The target is an excisionase family DNA binding protein from Maribacter: MLKKTTQVDHVSAEDLTRTILDGVEQKINAFEERLTSKEPPEFLNRNQVANYLGISLPTVHDWSKKGILKPYKIGNRVRYRREDIIATLERSRES

Our starting binder is a nanobody, numbered sequentially along its chain: QVQLQESGGGLVQPGGSLRLSCAASGTIRLSYKVGWYRQAPGKERELVASITRSGRTVYAESVEGRFTISRDNVKNTLYLQMNSLKPEDTAMYYCRDRTRNSWGQGTQVTVSS

The two are predicted to dock like this:
């Protein structure tokens, strides 16, 4: 189905509908962002990782270099995914 | 049901570049938590990069400086610009809308000489 408006002074019903739906979805996404700010953080700093796993900061660094921990960059900061840290802890409990 | 379609993968030489795209279908728009994941054979799927609607980005340290994630909220499309590609970047790359827990079908990226 071809419904196109280009360089015209009027807006098709289809274009208006998309505009309205985009605005509604943007508000829903903003609301979702507010709700997730109340959850445990997605990313942890080095100190939190060391404390969570019961290891030293040098060991956190060493494990990052070895690929045991996967470091992420948020701006200039190094962080670790909470989910990855939980998985590492669960593996150590099994062994 | 959100439909995500990745494109832009392919075979490229080391040091080359690719740009991946992910489009969401219909009137469904990408949510505030979207990102790219990859999975090499025999390895776990890992987060490569993510971006929020406001533009805050996260990158795996292994790709930081080489990959750039972006989104175009008007076109409802997520992108991953991959530069300075290395053989270890070889993997199936997936687009994910984390809020809706939706995945695309994946696009293969192969880096070999």
């Amino acid at each position: 189905m071809l419904k196109k408006t280009t360089q015209v002074d009027h807006v098709s019903a289809e274009d208006l509908t998309r505009t309205i739906l985009d605005g509604v979805e943007q508000k829903i996404n903003a609301f979702e962002e507010r709700l997730t700010s109340k959850e445990p953080p997605e990313f942890l700093n080095r100190n939190q990782v060391a404390n969570y796993l019961g290891i030293s900061l040098p060991t956190v660094h060493d494990w990052s270099k070895k690929g045991i921990l996967k470091p992420y960059k948020i701006g200039n900061r190094v962080r670790y995914r909470r989910e990855d840290i939980i998985a590492t802890l669960e593996r150590s409990r099994e062994s | 049901q959100v439909q995500l379609q990745e494109s832009g993968g392919g075979l490229v030489q080391p040091g080359g570049s690719l740009r991946l795209s992910c489009a969401a279908s219909g009137t469904i728009r990408l949510s505030y938590k979207v990102g790219w994941y990859r999975q090499a054979p025999g390895k776990e799927r890992e987060l490569v990069a993510s971006i929020t609607r406001s533009g805050r980005t996260v990158y795996a340290e292994s790709v930081e400086g080489r990959f750039t994630i972006s989104r175009d909220n008007v076109k409802n499309t997520l992108y991953l610009q991959m530069n300075s590609l290395k053989p270890e970047d070889t993997a199936m790359y997936y687009c994910r809308d984390r809020t809706r827990n939706s995945w695309g079908q994946g696009t293969q990226v192969t880096v070999s000489s």

The site has two parts. A target helix presents Glu25, Asn29, Glu32, Glu33 and Thr36, mainly to the binder's CDR1 loop. The target's strand residues Tyr72, Lys73 and Ile74, with nearby Phe43, meet CDR2 and the framework. Every structure and outcome we discuss is a computed prediction, not a laboratory measurement.

## Round 1: position 59

Consider Tyr59 to Ile, which is predicted to improve binding. Both residues make the same backbone hydrogen bond from CDR2 to the target's Lys73, so the contacts don't explain the gain. This variant becomes the parent, the best design so far, on which we build.

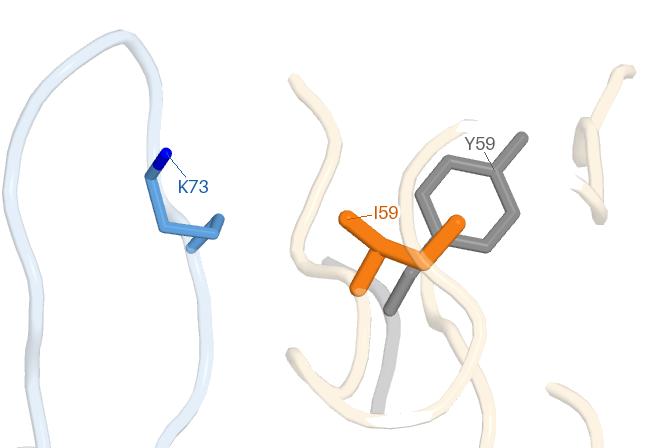
Tyr59 to Ile beside target Lys73, with the old side chain gray, the new one orange and the target blue. Each close-up shows one of several predicted models, with close polar atoms joined by dashes; the discussion ignores those that don't recur across predictions.

## Round 2: positions 32, 33, 57 and 98

Think of Tyr32 to Asn, Lys33 to Phe, Thr57 to Ile and Arg98 to Ile as a predicted downgrade to binding. The new Phe33 rests against the target's Glu39, Pro40 and Pro41, while CDR3 loses Arg98's salt bridge to target Glu42. We can't single out a culprit, and the parent stays.

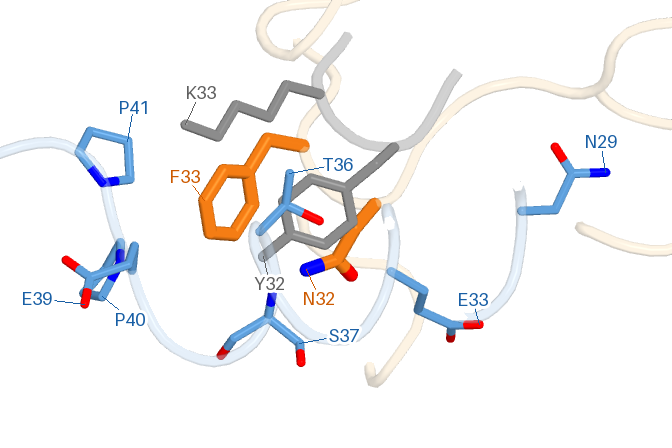
Lys33 to Phe and Tyr32 to Asn, near target Glu33, Ser37, Glu39, Pro40 and Pro41.

## Round 3: positions 29, 32, 52 and 54

Once we make Arg29 to His, Tyr32 to Phe, Thr52 to Asn and Ser54 to Asn, binding is expected to stay about level with the parent. Only position 32 reaches the target consistently, and either ring just grazes the helix, which may be why little changes. We keep none of these.

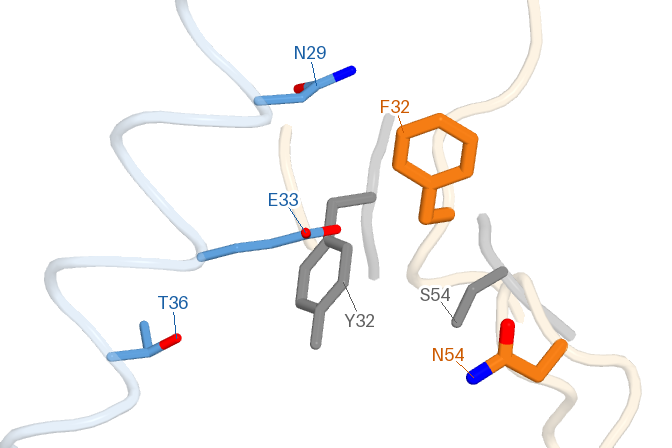
Tyr32 to Phe and Ser54 to Asn, with target Asn29, Glu33 and Thr36.

## Round 4: positions 32, 52, 57 and 98

The modelled outcome of Tyr32 to Ile, Thr52 to Gln, Thr57 to Pro and Arg98 to Asn is a more stable complex. Ile32 settles against target Asn29, which tyrosine only brushed, and Gln52 reaches target Ile74. Closer packing may outweigh the lost salt bridge to target Glu42, and removing Arg98 may also ease repulsion from target Arg81. All four replacements carry forward and share the credit.

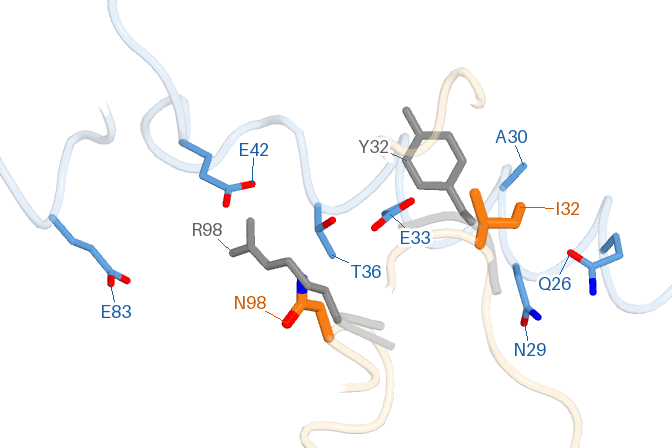
Tyr32 to Ile and Arg98 to Asn, with target Asn29, Glu33, Thr36 and Glu42.

## Round 5: positions 32, 57, 59 and 99

After Ile32 to Tyr, Pro57 to Thr, Ile59 to Tyr and Thr99 to Ser, the binder is predicted to hold more loosely. Three of these restore starting residues. Tyr32 lies against target Glu32, Glu33 and Thr36 instead of Asn29, and the binder's Glu64 loses a salt bridge to target Lys73. Touching more of the helix guarantees nothing, and we keep the parent.

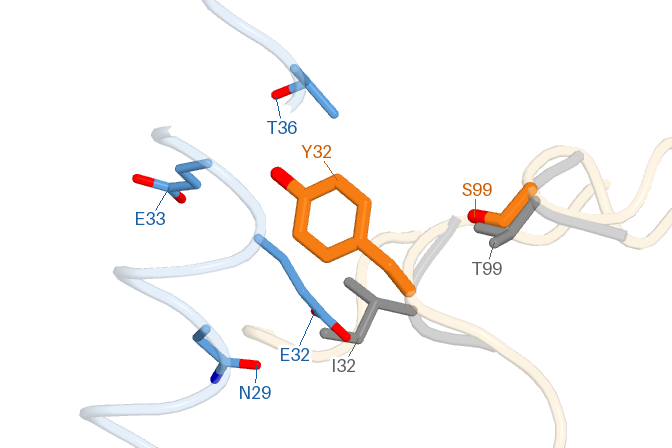
Ile32 to Tyr and Thr99 to Ser near target Asn29, Glu32, Glu33 and Thr36, with the old binder laid onto the new pose.

## Round 6: position 59

The Ile59 to Glu mutant is classed as strongly reducing predicted affinity, and is dropped. The backbone bond to target Lys73 survives, but no salt bridge to that lysine appears, and the binder's Leu47 loses contact with target Phe43. A charge may be poorly accommodated beside this hydrophobic patch.

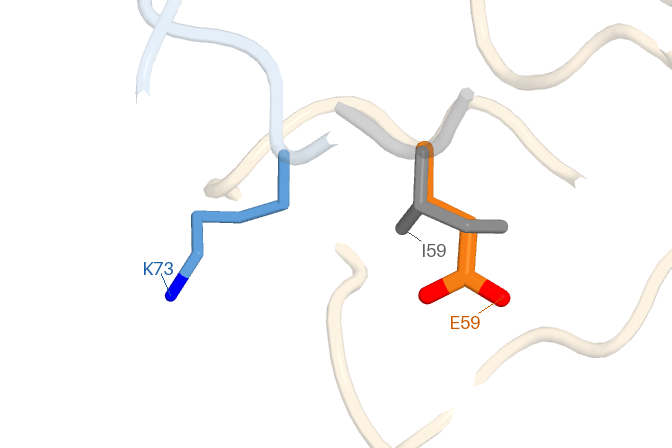
Ile59 to Glu beside target Lys73.

## Round 7: positions 53, 99 and 100

Consider Arg53 to Gly, Thr99 to Ile and Arg100 to Tyr, which together are predicted to improve binding. Position 53 gives up its contact with target Glu33, but two idle CDR3 positions engage: Ile99 and Tyr100 both press against target Glu32, and the tyrosine hydrogen-bonds to it.

The binder's unchanged Arg29 joins in, lying against target Ile28, hydrogen-bonding to Asn29 and forming a salt bridge with Glu32. A glutamate offers both a nonpolar stem and a charged tip, and this arrangement plausibly satisfies each. All three replacements enter the parent.

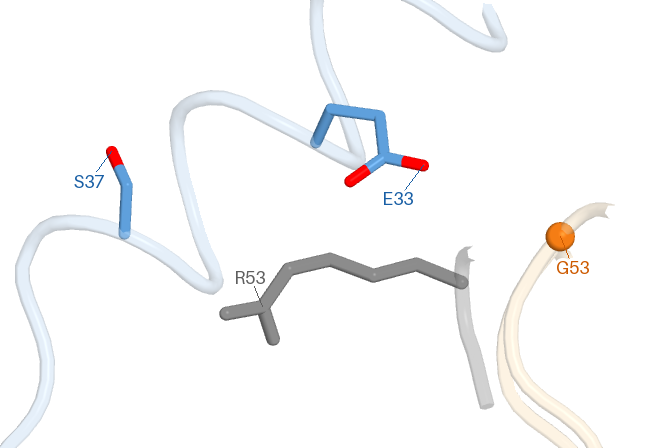
Arg53 to Gly, with target Glu33 and Ser37.

## Round 8: positions 32, 53 and 100

Think of Ile32 to Leu, Gly53 to Leu and Tyr100 to Arg as a large downgrade to predicted binding. The variant can't be placed reliably, so we can only say what is at stake. In the parent, which stays, Ile32 nestles among target Asn29, Glu32 and Glu33, with a backbone hydrogen bond to the same glutamate that Tyr100 holds.

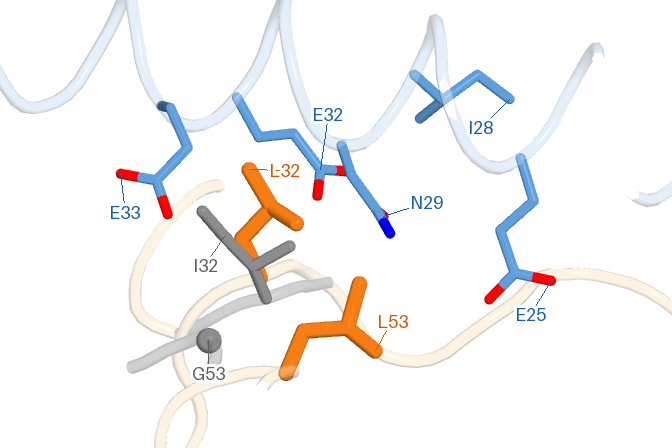
Ile32 to Leu and Gly53 to Leu, laid onto the parent's pose near target Asn29, Glu32 and Glu33.

## Round 9: positions 31, 57, 58 and 99

With Ser31 to Lys, Pro57 to Leu, Val58 to Ile and Ile99 to Val, binding is expected to fall far below the parent's. Ile58 keeps valine's hydrophobic partners, and Lys31 finds a salt bridge to target Asp22. But the binder shifts, Val99 has no steady contact, and Arg29 lets go of the helix. The new bridge seems a poor trade, and we discard the set.

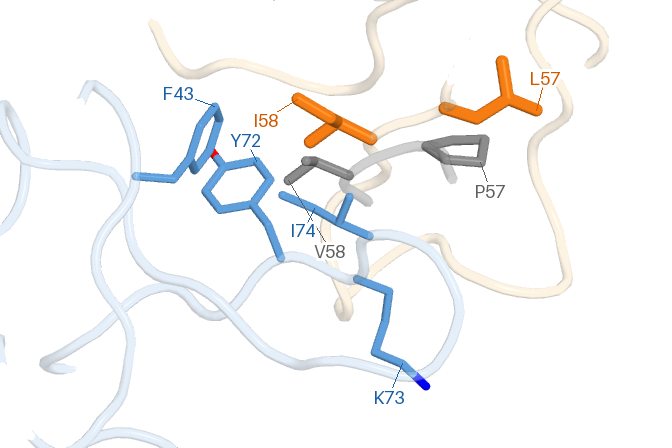
Val58 to Ile and Pro57 to Leu, with target Phe43, Tyr72, Lys73 and Ile74.

## Round 10: positions 59, 99 and 100

The computed outcome of Ile59 to Leu, Ile99 to Leu and Tyr100 to Gln is a much less stable complex. No trustworthy arrangement emerges. The old residues meet target Lys73 and Glu32, so even conservative-looking leucines may help disturb both parts of the site. The parent stands.

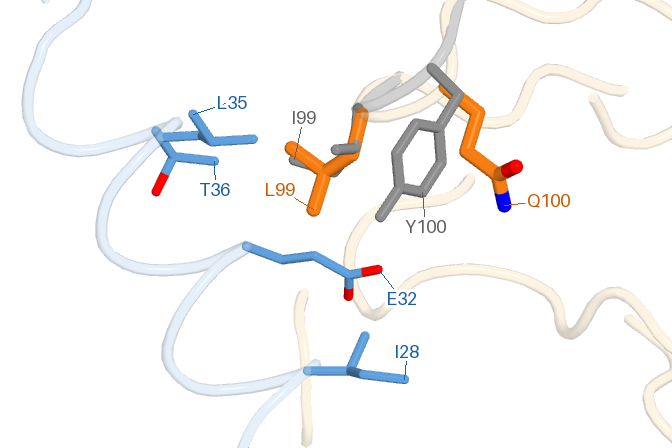
Ile99 to Leu and Tyr100 to Gln, laid onto the parent's pose near target Ile28, Glu32, Leu35 and Thr36.

## Round 11: positions 29, 31, 53 and 59

After Arg29 to Val, Ser31 to Ala, Gly53 to Lys and Ile59 to Tyr, the binder is predicted to hold far more loosely. Its placement is uncertain. Valine cannot reproduce Arg29's polar bonds to target Asn29 and Glu32, though the other replacements may also contribute. None is retained.

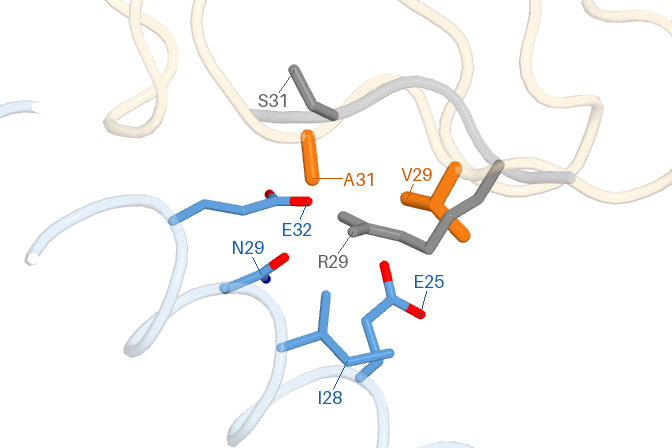
Arg29 to Val and Ser31 to Ala, laid onto the parent's pose near target Ile28, Asn29 and Glu32.

## Round 12: positions 31, 32, 56 and 99

The mutant carrying Ser31 to Lys, Ile32 to His, Arg56 to Leu and Ile99 to Met is classed as reducing predicted affinity. Leu56 skims target Ile74 and Gly75 just as arginine did. The damage probably lies at the helix, where the binder's His32, Met99 and Arg29 fail to keep the parent's contacts. We set it aside.

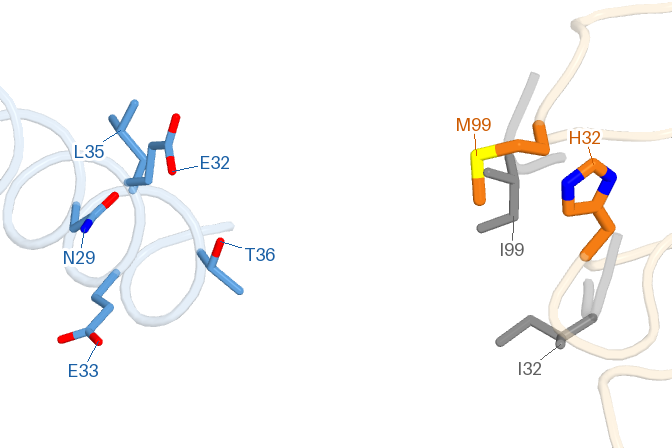
Ile32 to His and Ile99 to Met, with target Asn29, Glu32 and Glu33.

## Round 13: position 32

Consider Ile32 to Thr, which is predicted to worsen binding sharply. Threonine branches like isoleucine but is smaller and polar, and this change alone leaves the binder without a dependable placement. That suggests the nonpolar bulk against target Asn29, Glu32 and Glu33 matters. Ile32 stays.

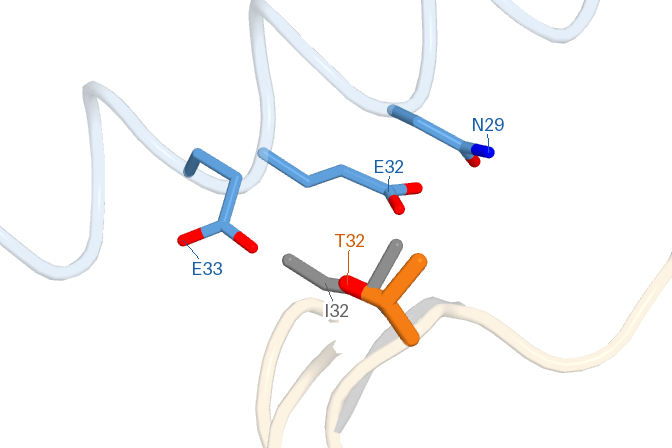
Ile32 to Thr, laid onto the parent's pose beside target Asn29, Glu32 and Glu33.

## Round 14: positions 32, 57, 99 and 100

Think of Ile32 to Phe, Pro57 to His, Ile99 to Tyr and Tyr100 to Lys as a major downgrade to modelled binding. Tyr99 hydrogen-bonds to target Glu32, but the binder moves, Phe32 retains only target Glu33, and Lys100 and Arg29 lose their hold on the helix. The larger rings may fit poorly here. We keep the parent.

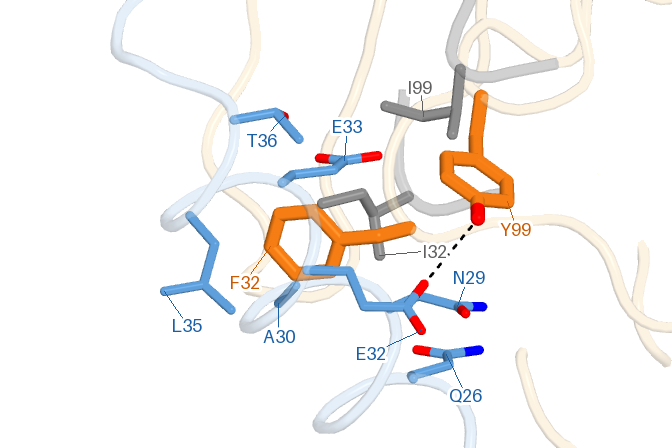
Ile32 to Phe and Ile99 to Tyr, with target Asn29, Glu32 and Glu33.

## Round 15: positions 29, 33 and 100

Once we make Arg29 to Gly, Lys33 to Thr and Tyr100 to Phe, binding is expected to drop steeply. These remove, respectively, salt bridges to target Glu32 and Glu42 and a hydrogen bond to Glu32. The binder shifts, perhaps for want of those anchors: Phe100 lands on target Lys27, and Ile32 loses target Asn29 and Glu32. Nothing carries forward.

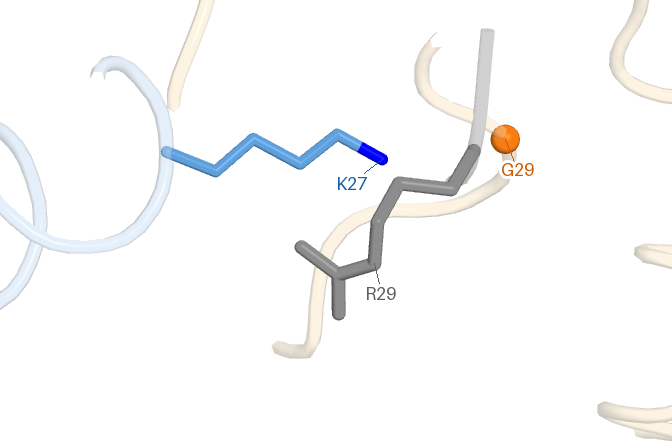
Arg29 to Gly with target Lys27, the old binder laid onto the new pose.

## Round 16: position 59

The predicted outcome of Ile59 to Tyr is a greatly destabilized complex, so isoleucine stays. The backbone bond to target Lys73 persists, and the binder's Gln52 even gains contact with target Phe43. The preference agrees with round 1, and again the contacts don't account for it.

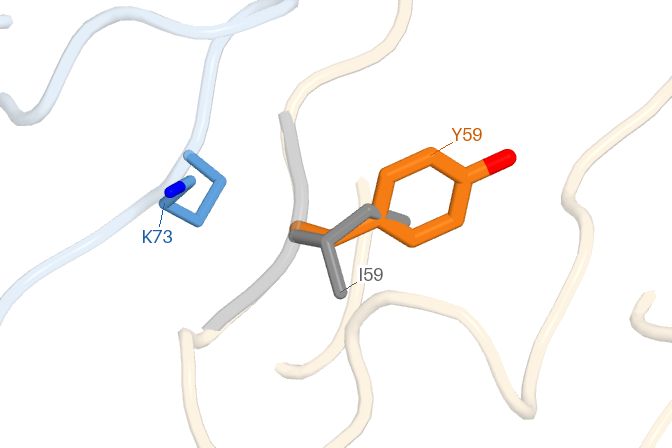
Ile59 to Tyr beside target Lys73.

## What this target wants

The best design overall comes from round 7: QVQLQESGGGLVQPGGSLRLSCAASGTIRLSIKVGWYRQAPGKERELVASIQGSGRPVIAESVEGRFTISRDNVKNTLYLQMNSLKPEDTAMYYCRDNIYNSWGQGTQVTVSS

It differs from the start by Ile32, Gln52, Gly53, Pro57, Ile59, Asn98, Ile99 and Tyr100. Its predicted binding is far better, with moderate confidence in the interface.

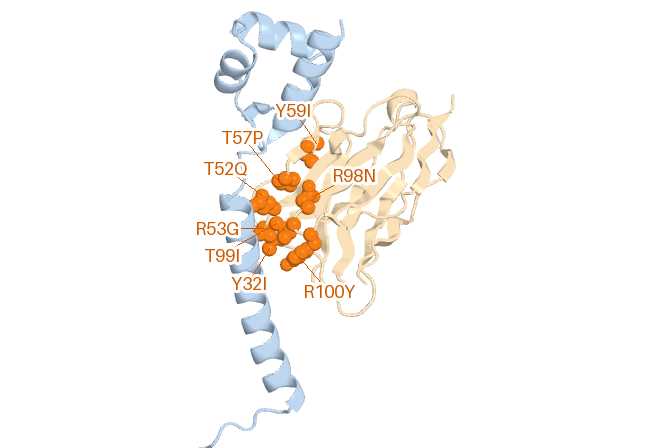
The final complex, with the target pale blue, the binder pale orange and the side chains that differ from the start as orange spheres.

At the helix, the predictions favor surrounding target Glu32 with the binder's Arg29 for charge, Tyr100 for a hydrogen bond, and Ile32 and Ile99 for nonpolar packing. Of these, only Ile32 is tested alone.

At the strand, they favor isoleucine at binder position 59, whose backbone pairs with target Lys73. The binder's hydrophobic Leu47 and Val58 cover target Phe43 and Tyr72, and its Glu61 backbone pairs with target Pro71. Around them, binder Lys33, Glu44 and Glu46 form salt bridges with target Glu42, Arg91 and Lys70, respectively.

The predictions argue against threonine at binder position 32, glutamate or tyrosine at 59, and combinations that pull Arg29 off the helix, even when they add a contact elsewhere.